The target is the cyanobacterial phycobilisome degradation protein NblA: MMTPQVSAPQLSIEQIVLEIFSTRRITRTDRRRLMSMLLAKDFLSSEEQNSINRMFESLRQGAIRVVD

The starting binder is a nanobody: QVQLVESGGGSVQAGGSLRLSCAASGNIRSIALFGWFRQAPGKEREGVAALVTEDGDTYYADSVKGRFTVSLDNAKNTVYLQMNSLKPEDTALYYCAAEEDLGGLPLLVEKYIDYWGQGTQVTVSA

The predicted pose of the binder on its target:
Amino acid sequence: MMTPQVSAPQLSIEQIVLEIFSTRRITRTDRRRLMSMLLAKDFLSSEEQNSINRMFESLRQGAIRVVD
Amino acid sequence: QVQLVESGGGSVQAGGSLRLSCAASGNIRSIALFGWFRQAPGKEREGVAALVTEDGDTYYADSVKGRFTVSLDNAKNTVYLQMNSLKPEDTALYYCAAEEDLGGLPLLVEKYIDYWGQGTQVTVSA
Repeated sequence: MMTPQVSAPQLSIEQIVLEIFSTRRITRTDRRRLMSMLLAKDFLSSEEQNSINRMFESLRQGAIRVVD
Repeated sequence: QVQLVESGGGSVQAGGSLRLSCAASGNIRSIALFGWFRQAPGKEREGVAALVTEDGDTYYADSVKGRFTVSLDNAKNTVYLQMNSLKPEDTALYYCAAEEDLGGLPLLVEKYIDYWGQGTQVTVSA
């Protein structure tokens, strides 16, 4: 059972990326969330970096569709 | 190939303003995001501001929101960073950055920046 930080207003980068993989779609809202989180951080953890790398690779391969 | 050349850096007292320019040349139609990074002495390079070329959306680090504005002049192929209400902690080497279109998801992540400028120094004295 996953409890995605129910009381917090923001999801983790990993949670957002997992949701994108689950739906195979990425929205403008997802981009805004990811951008804001990236701009708030000094570093990406190894897990965060791995999640971002996998998402970019999937986008290049056409496995994730950009929708508005 | 895209080239980025920054200008406009300098020294200013706290509370002052500077405008950085980044002249872009080459195959700039392939660019999905222009951004600004900065690196203060002894710190990691960090993202400051980004502009997505498709829709013109802009994004800012929390530390600069309301003080910095990124913009793009398509006629001059020049990206600007207007910096107002400058603070000593804004002292850094500022880099213009550009990311090629990777299927419509540009993000300001250092690893995925395709082109970098040389950097321009901004020094804010107390």

The site is mostly helical, with a hydrophobic patch (L34, M35, L38, L39, M55, F56, L59) bordered by arginines, including R31 and R32, and by polar N53. The nanobody meets it mainly through CDR2 and CDR3. Numbering runs sequentially along each chain, without an antibody scheme. All structures and effects here come from a structural model: plausible, but untested. Each design modifies the parent, the best binder so far.

What does D55E/Y59K/G104S/L108K do? In CDR2, D55 forms a salt bridge with target R31, and Y59 lies against target R32, M35 and L39. In CDR3, G104 grazes target V66 and L108 touches L39.

Prediction: Modelled affinity falls sharply, and the binder cannot be placed reliably. Lysines near hydrophobic L39 and positive R32 may be costly, though no swap is isolated.

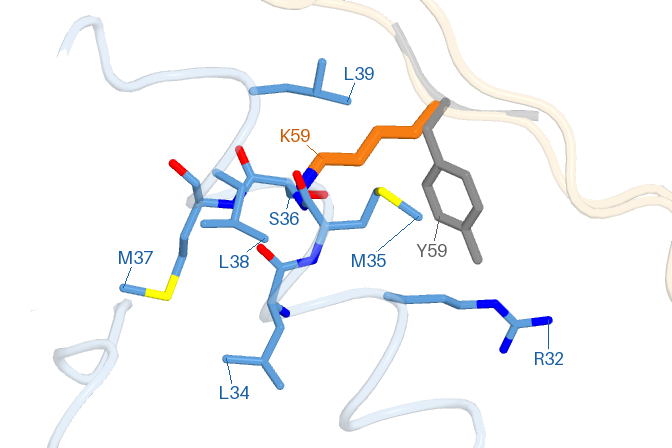
Y59K laid onto the parent's pose near target R32, M35 and L39, with the old side chain gray, the new one orange and target residues blue. Throughout, dashed lines are the polar contacts of just the one model drawn; the text counts only contacts that most of the models share.

What about Y59L alone, trading the ring against target R32, M35 and L39 for a branched chain?

Prediction: The swap is expected to reduce affinity. The leucine keeps R32 and M35 and reaches S36 instead of L39, while the backbone of binder T58 gains a hydrogen bond to R32. A flat ring probably fits this surface better.

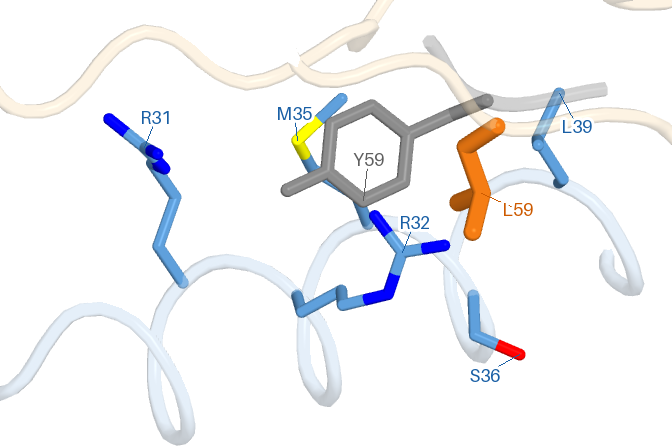
Y59L beside target R32, M35, S36 and L39.

How does D57T/Y59I/L107F fare? Besides Y59, it changes D57, which pairs with target R32, and CDR3's L107, nestled among target L34, M35, L38 and F56.

Prediction: Computed affinity drops steeply, with no dependable binding geometry. Losing the charge pair, losing the ring or crowding the patch could each contribute.

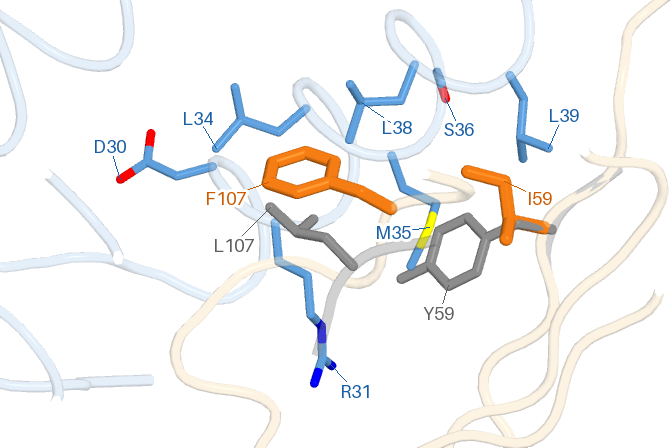
L107F and Y59I laid onto the parent's pose near target L34, M35, L38 and L39.

What happens with L33W, at a CDR1 position that only brushes target M35?

Prediction: Predicted affinity falls, and the model settles on no clear arrangement. Tryptophan may be too bulky here, but there are no reliable contacts to confirm that.

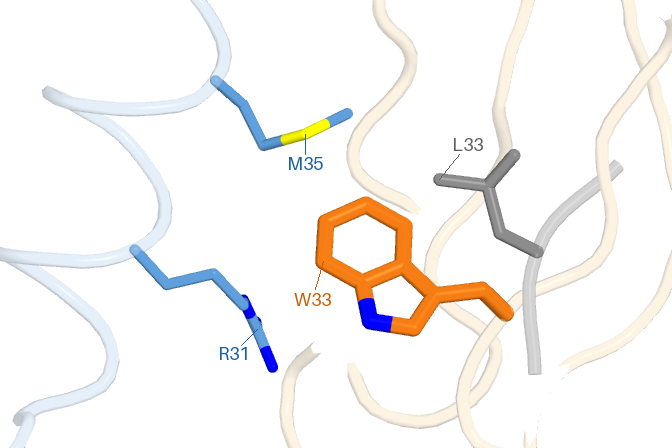
L33W near target R31 and M35.

And K111L, replacing a CDR3 lysine that hydrogen-bonds to target N53?

Prediction: Expected affinity is about unchanged, so the parent stays. The leucine rests against target Q49, and binder L107 loses touch with F56. The lysine's hydrogen bond seems dispensable, or else the new contact offsets it.

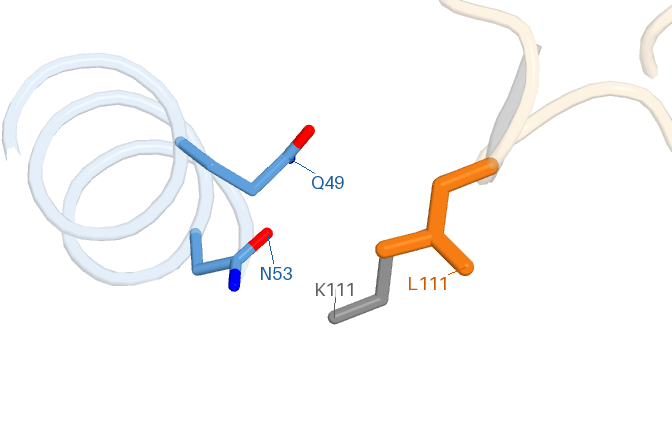
K111L with target Q49 and N53.

Where does I28T/L102I/K111S/D114K lead? In CDR3, L102 touches target R60 and K111 bonds to N53. I28 in CDR1 and D114 in CDR3 have no lasting target contact.

Prediction: Predicted affinity rises, and this becomes the parent. I102 now meets target F56 and S111 hydrogen-bonds to Q49, while T28 and K114 stay off the interface. Binder A50, L105 and V109 also gain contacts with target M35, F56 and I52, respectively. Fuller coverage of the hydrophobic surface may explain the gain, but no single swap can claim it.

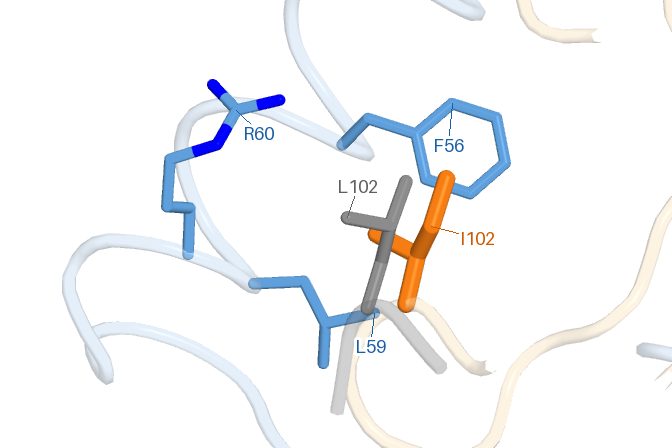
L102I near target F56, L59 and R60.

What comes of A50L/L108F/Y112S? A50 in CDR2 touches target M35, L108 touches L39, and Y112 in CDR3 lies against F56 and hydrogen-bonds to N53.

Prediction: The trio is expected to reduce affinity greatly, leaving the binder's placement uncertain. It plausibly crowds M35 and L39 while uncovering F56.

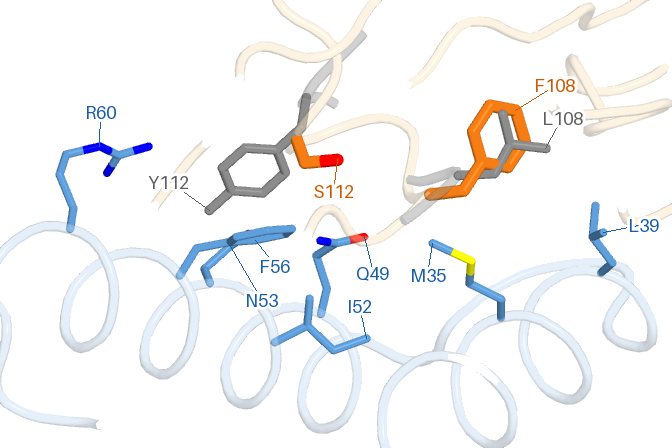
L108F and Y112S with target M35, L39, N53 and F56.

How about Y59I/L108I/S111L? Y59 spans target R32, M35 and L39, L108 also meets L39, and S111 bonds to Q49.

Prediction: Modelled affinity is far lower. Both isoleucines retain the old partners, and I59 adds S36, but L111 has no stable contact. Binder A50 and L107 lose target M35 as binder V52 picks it up, and Y112 packs less closely with N53. The missing ring and hydrogen bond may both matter.

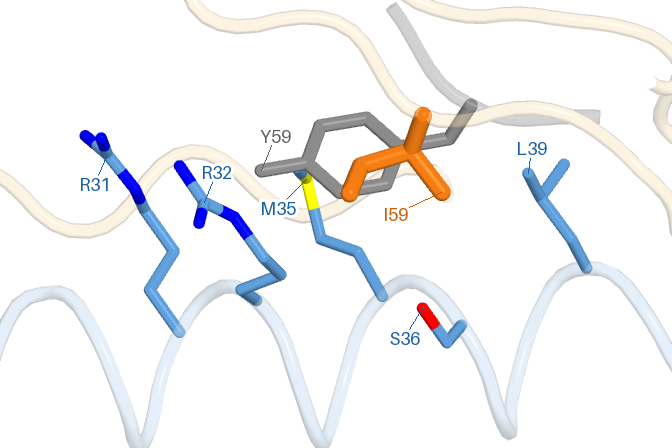
Y59I against target R32, M35, S36 and L39.

What is the effect of F34Y/E54S/D57E? The binder's F34, in CDR1, makes no regular target contact. In CDR2, E54 skims target R28, and D57 now pairs with both R31 and R32.

Prediction: These swaps are expected to enhance affinity, and all are carried forward. E57 keeps both salt bridges, while Y34 and S54 have no steady partner. Glutamate's longer reach might suit the arginines, but the contacts do not explain the gain.

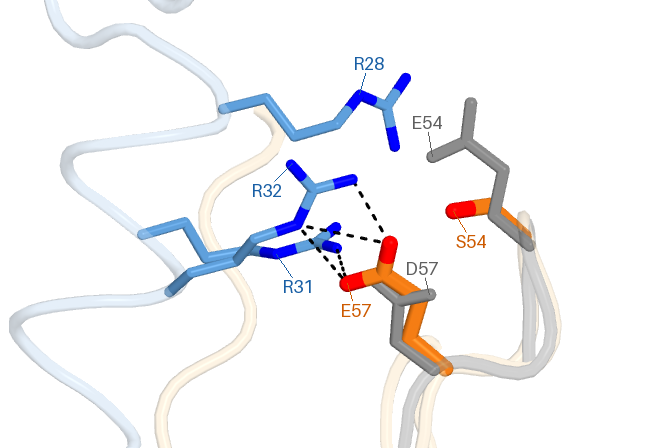
D57E and E54S near target R28, R31 and R32.

What follows from G103S/P106A/Y112L, all in CDR3? G103 lightly touches target L59 and V66, P106 sits against R31, and Y112 contacts F56 and bonds to N53.

Prediction: There is a large fall in predicted affinity. S103 settles against target L59, A106 only grazes R31 and M35, and L112 keeps F56 but cannot make the N53 bond. Binder A50 loses M35, and L105 loses M55. Replacing glycine and proline may also reshape the loop.

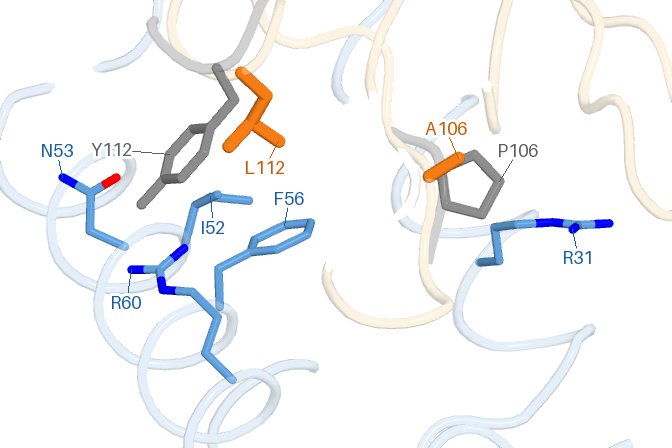
Y112L and P106A with target R31, N53 and F56.

What does Y59D/G104M/P106Q/Y112D bring? Y59 covers target R32, M35 and L39 and here hydrogen-bonds to R31. G104 brushes V66, P106 touches R31, and Y112 engages N53 and F56.

Prediction: Computed affinity plunges, and no trustworthy complex emerges. Even with arginines nearby, small charged aspartates are probably poor substitutes for rings covering hydrophobic residues, and the other swaps may add to the damage.

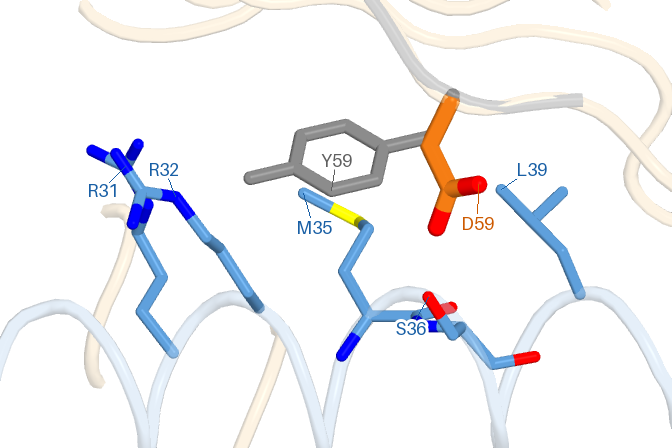
Y59D laid onto the parent's pose near target R31, R32, M35 and L39.

What about E99Q, which neutralizes a CDR3 residue with no sustained target contact?

Prediction: Predicted affinity rises, making this the new parent. Q99 has no steady contact either, so the interface offers no direct explanation. An effect on loop conformation or overall charge is possible.

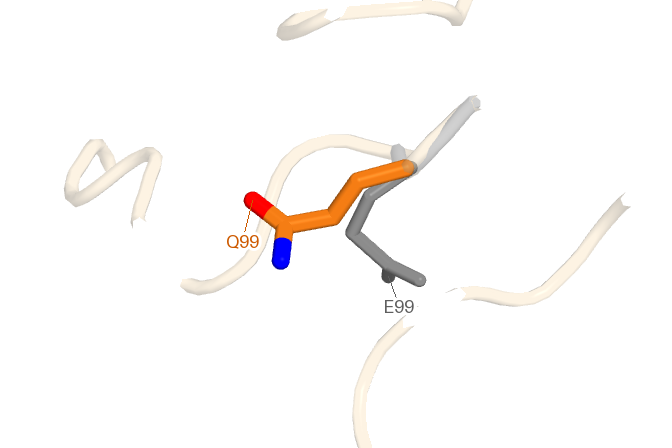
E99Q, with no target residue close enough to draw.

How does A50V/L107I/V109F/Y112T turn out? A50 touches target M35, and L107 sits among L34, M35, L38 and F56. In the same loop as L107, V109 meets target L38 and I52, while Y112 contacts I52 and F56 and bonds to N53.

Prediction: Expected affinity falls a long way. V50 adds target L39, F109 spreads across L44, Q49, I52, N53 and F56, and binder I102 and L105 reach R60 and V66. However, I107 touches only target R31 and L34, and T112 only F56. The S111 bond to Q49 and binder V52's contact with R31 also disappear. New peripheral contacts apparently cannot replace a good central fit.

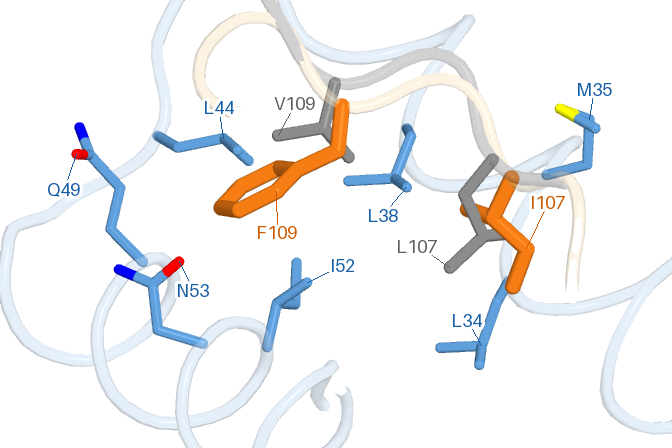
L107I and V109F among target L34, M35, L38, L44, Q49 and I52.

What does Y59I do by itself, in place of the tyrosine over target R32, M35 and L39?

Prediction: It is expected to reduce affinity. The isoleucine holds M35 and L39 but loses R32, and binder L108 slips off L39. As with leucine, hydrophobicity alone seems insufficient.

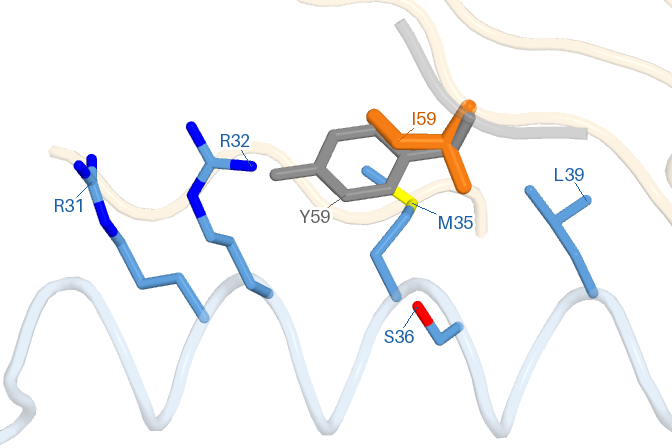
Y59I beside target R32, M35 and L39.

And G104N/L105G/P106D/S111P? G104 skims target V66, while L105 reaches into target I26, R31, M55, F56 and L59. P106 rests on R31, and S111 bonds to Q49.

Prediction: Modelled affinity drops drastically, with no credible docking arrangement. Removing the L105 side chain probably leaves a hydrophobic hollow empty, and moving glycine and proline around may distort CDR3.

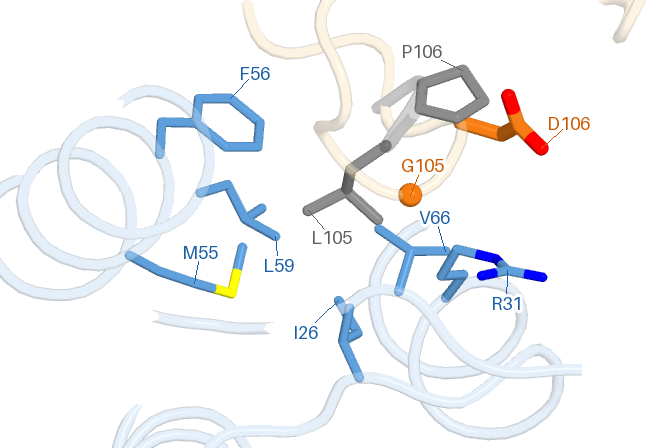
L105G and P106D near target I26, R31, M55, F56 and L59.

What happens with Y59H, which sets a smaller, polar ring where tyrosine meets target R32, M35 and L39?

Prediction: Predicted affinity holds roughly level, and the parent is retained. Histidine keeps R32 and M35, and binder E57 packs closer to R32, although both H59 and L108 lack contact with L39. Since leucine and isoleucine each fared worse, the flat ring may matter more than reaching L39.

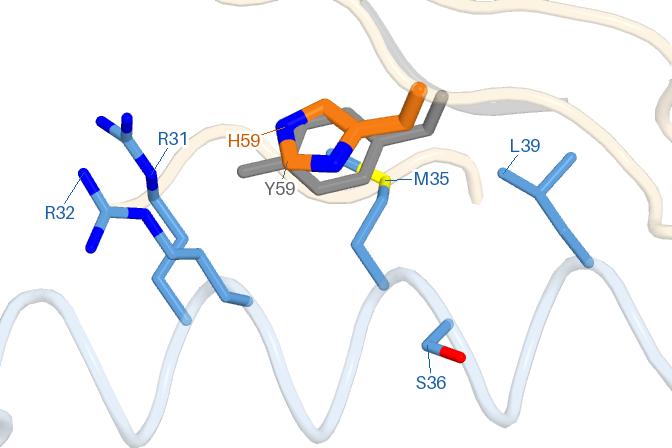
Y59H with target R32, M35 and L39.

The best design overall carries I28T/F34Y/E54S/D57E/E99Q/L102I/K111S/D114K. Its interface is modelled with confidence, and its predicted affinity is far above that of the starting nanobody.

Its sequence is: QVQLVESGGGSVQAGGSLRLSCAASGNTRSIALYGWFRQAPGKEREGVAALVTSDGETYYADSVKGRFTVSLDNAKNTVYLQMNSLKPEDTALYYCAAQEDIGGLPLLVESYIKYWGQGTQVTVSA

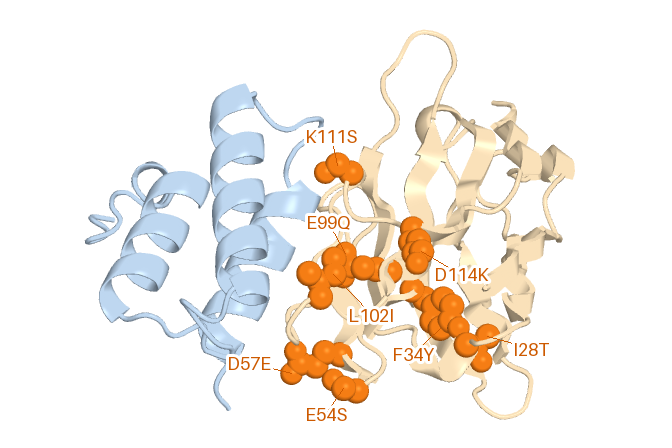
The final complex, with the target pale blue, the binder pale orange and side chains that differ from the start as orange spheres.

For this target, the predictions favor a hydrophobic CDR3 with acidic CDR2 residues alongside. Binder L105 and L107 fill the patch running from target I26 and L34 to F56 and L59, supported by aliphatic I102, L108 and V109, with small A50 against M35. Binder D55 and E57 pair with the target's R28, R31 and R32 cluster. Position 59 of the binder prefers a flat ring, tyrosine or histidine, over target R32 and M35. At the polar edge, binder Y112 both covers F56 and bonds to N53, and S111 bonds to Q49.

The predictions argue against leucine or isoleucine at binder position 59 and tryptophan at 33. With less certainty, because these swaps came in groups, they also discourage replacing Y112, L105, L107 or the CDR3 glycines and proline, and placing charge or extra bulk against M35 and L39. Positions off the interface deserve attention too, as the predicted gain from E99Q suggests.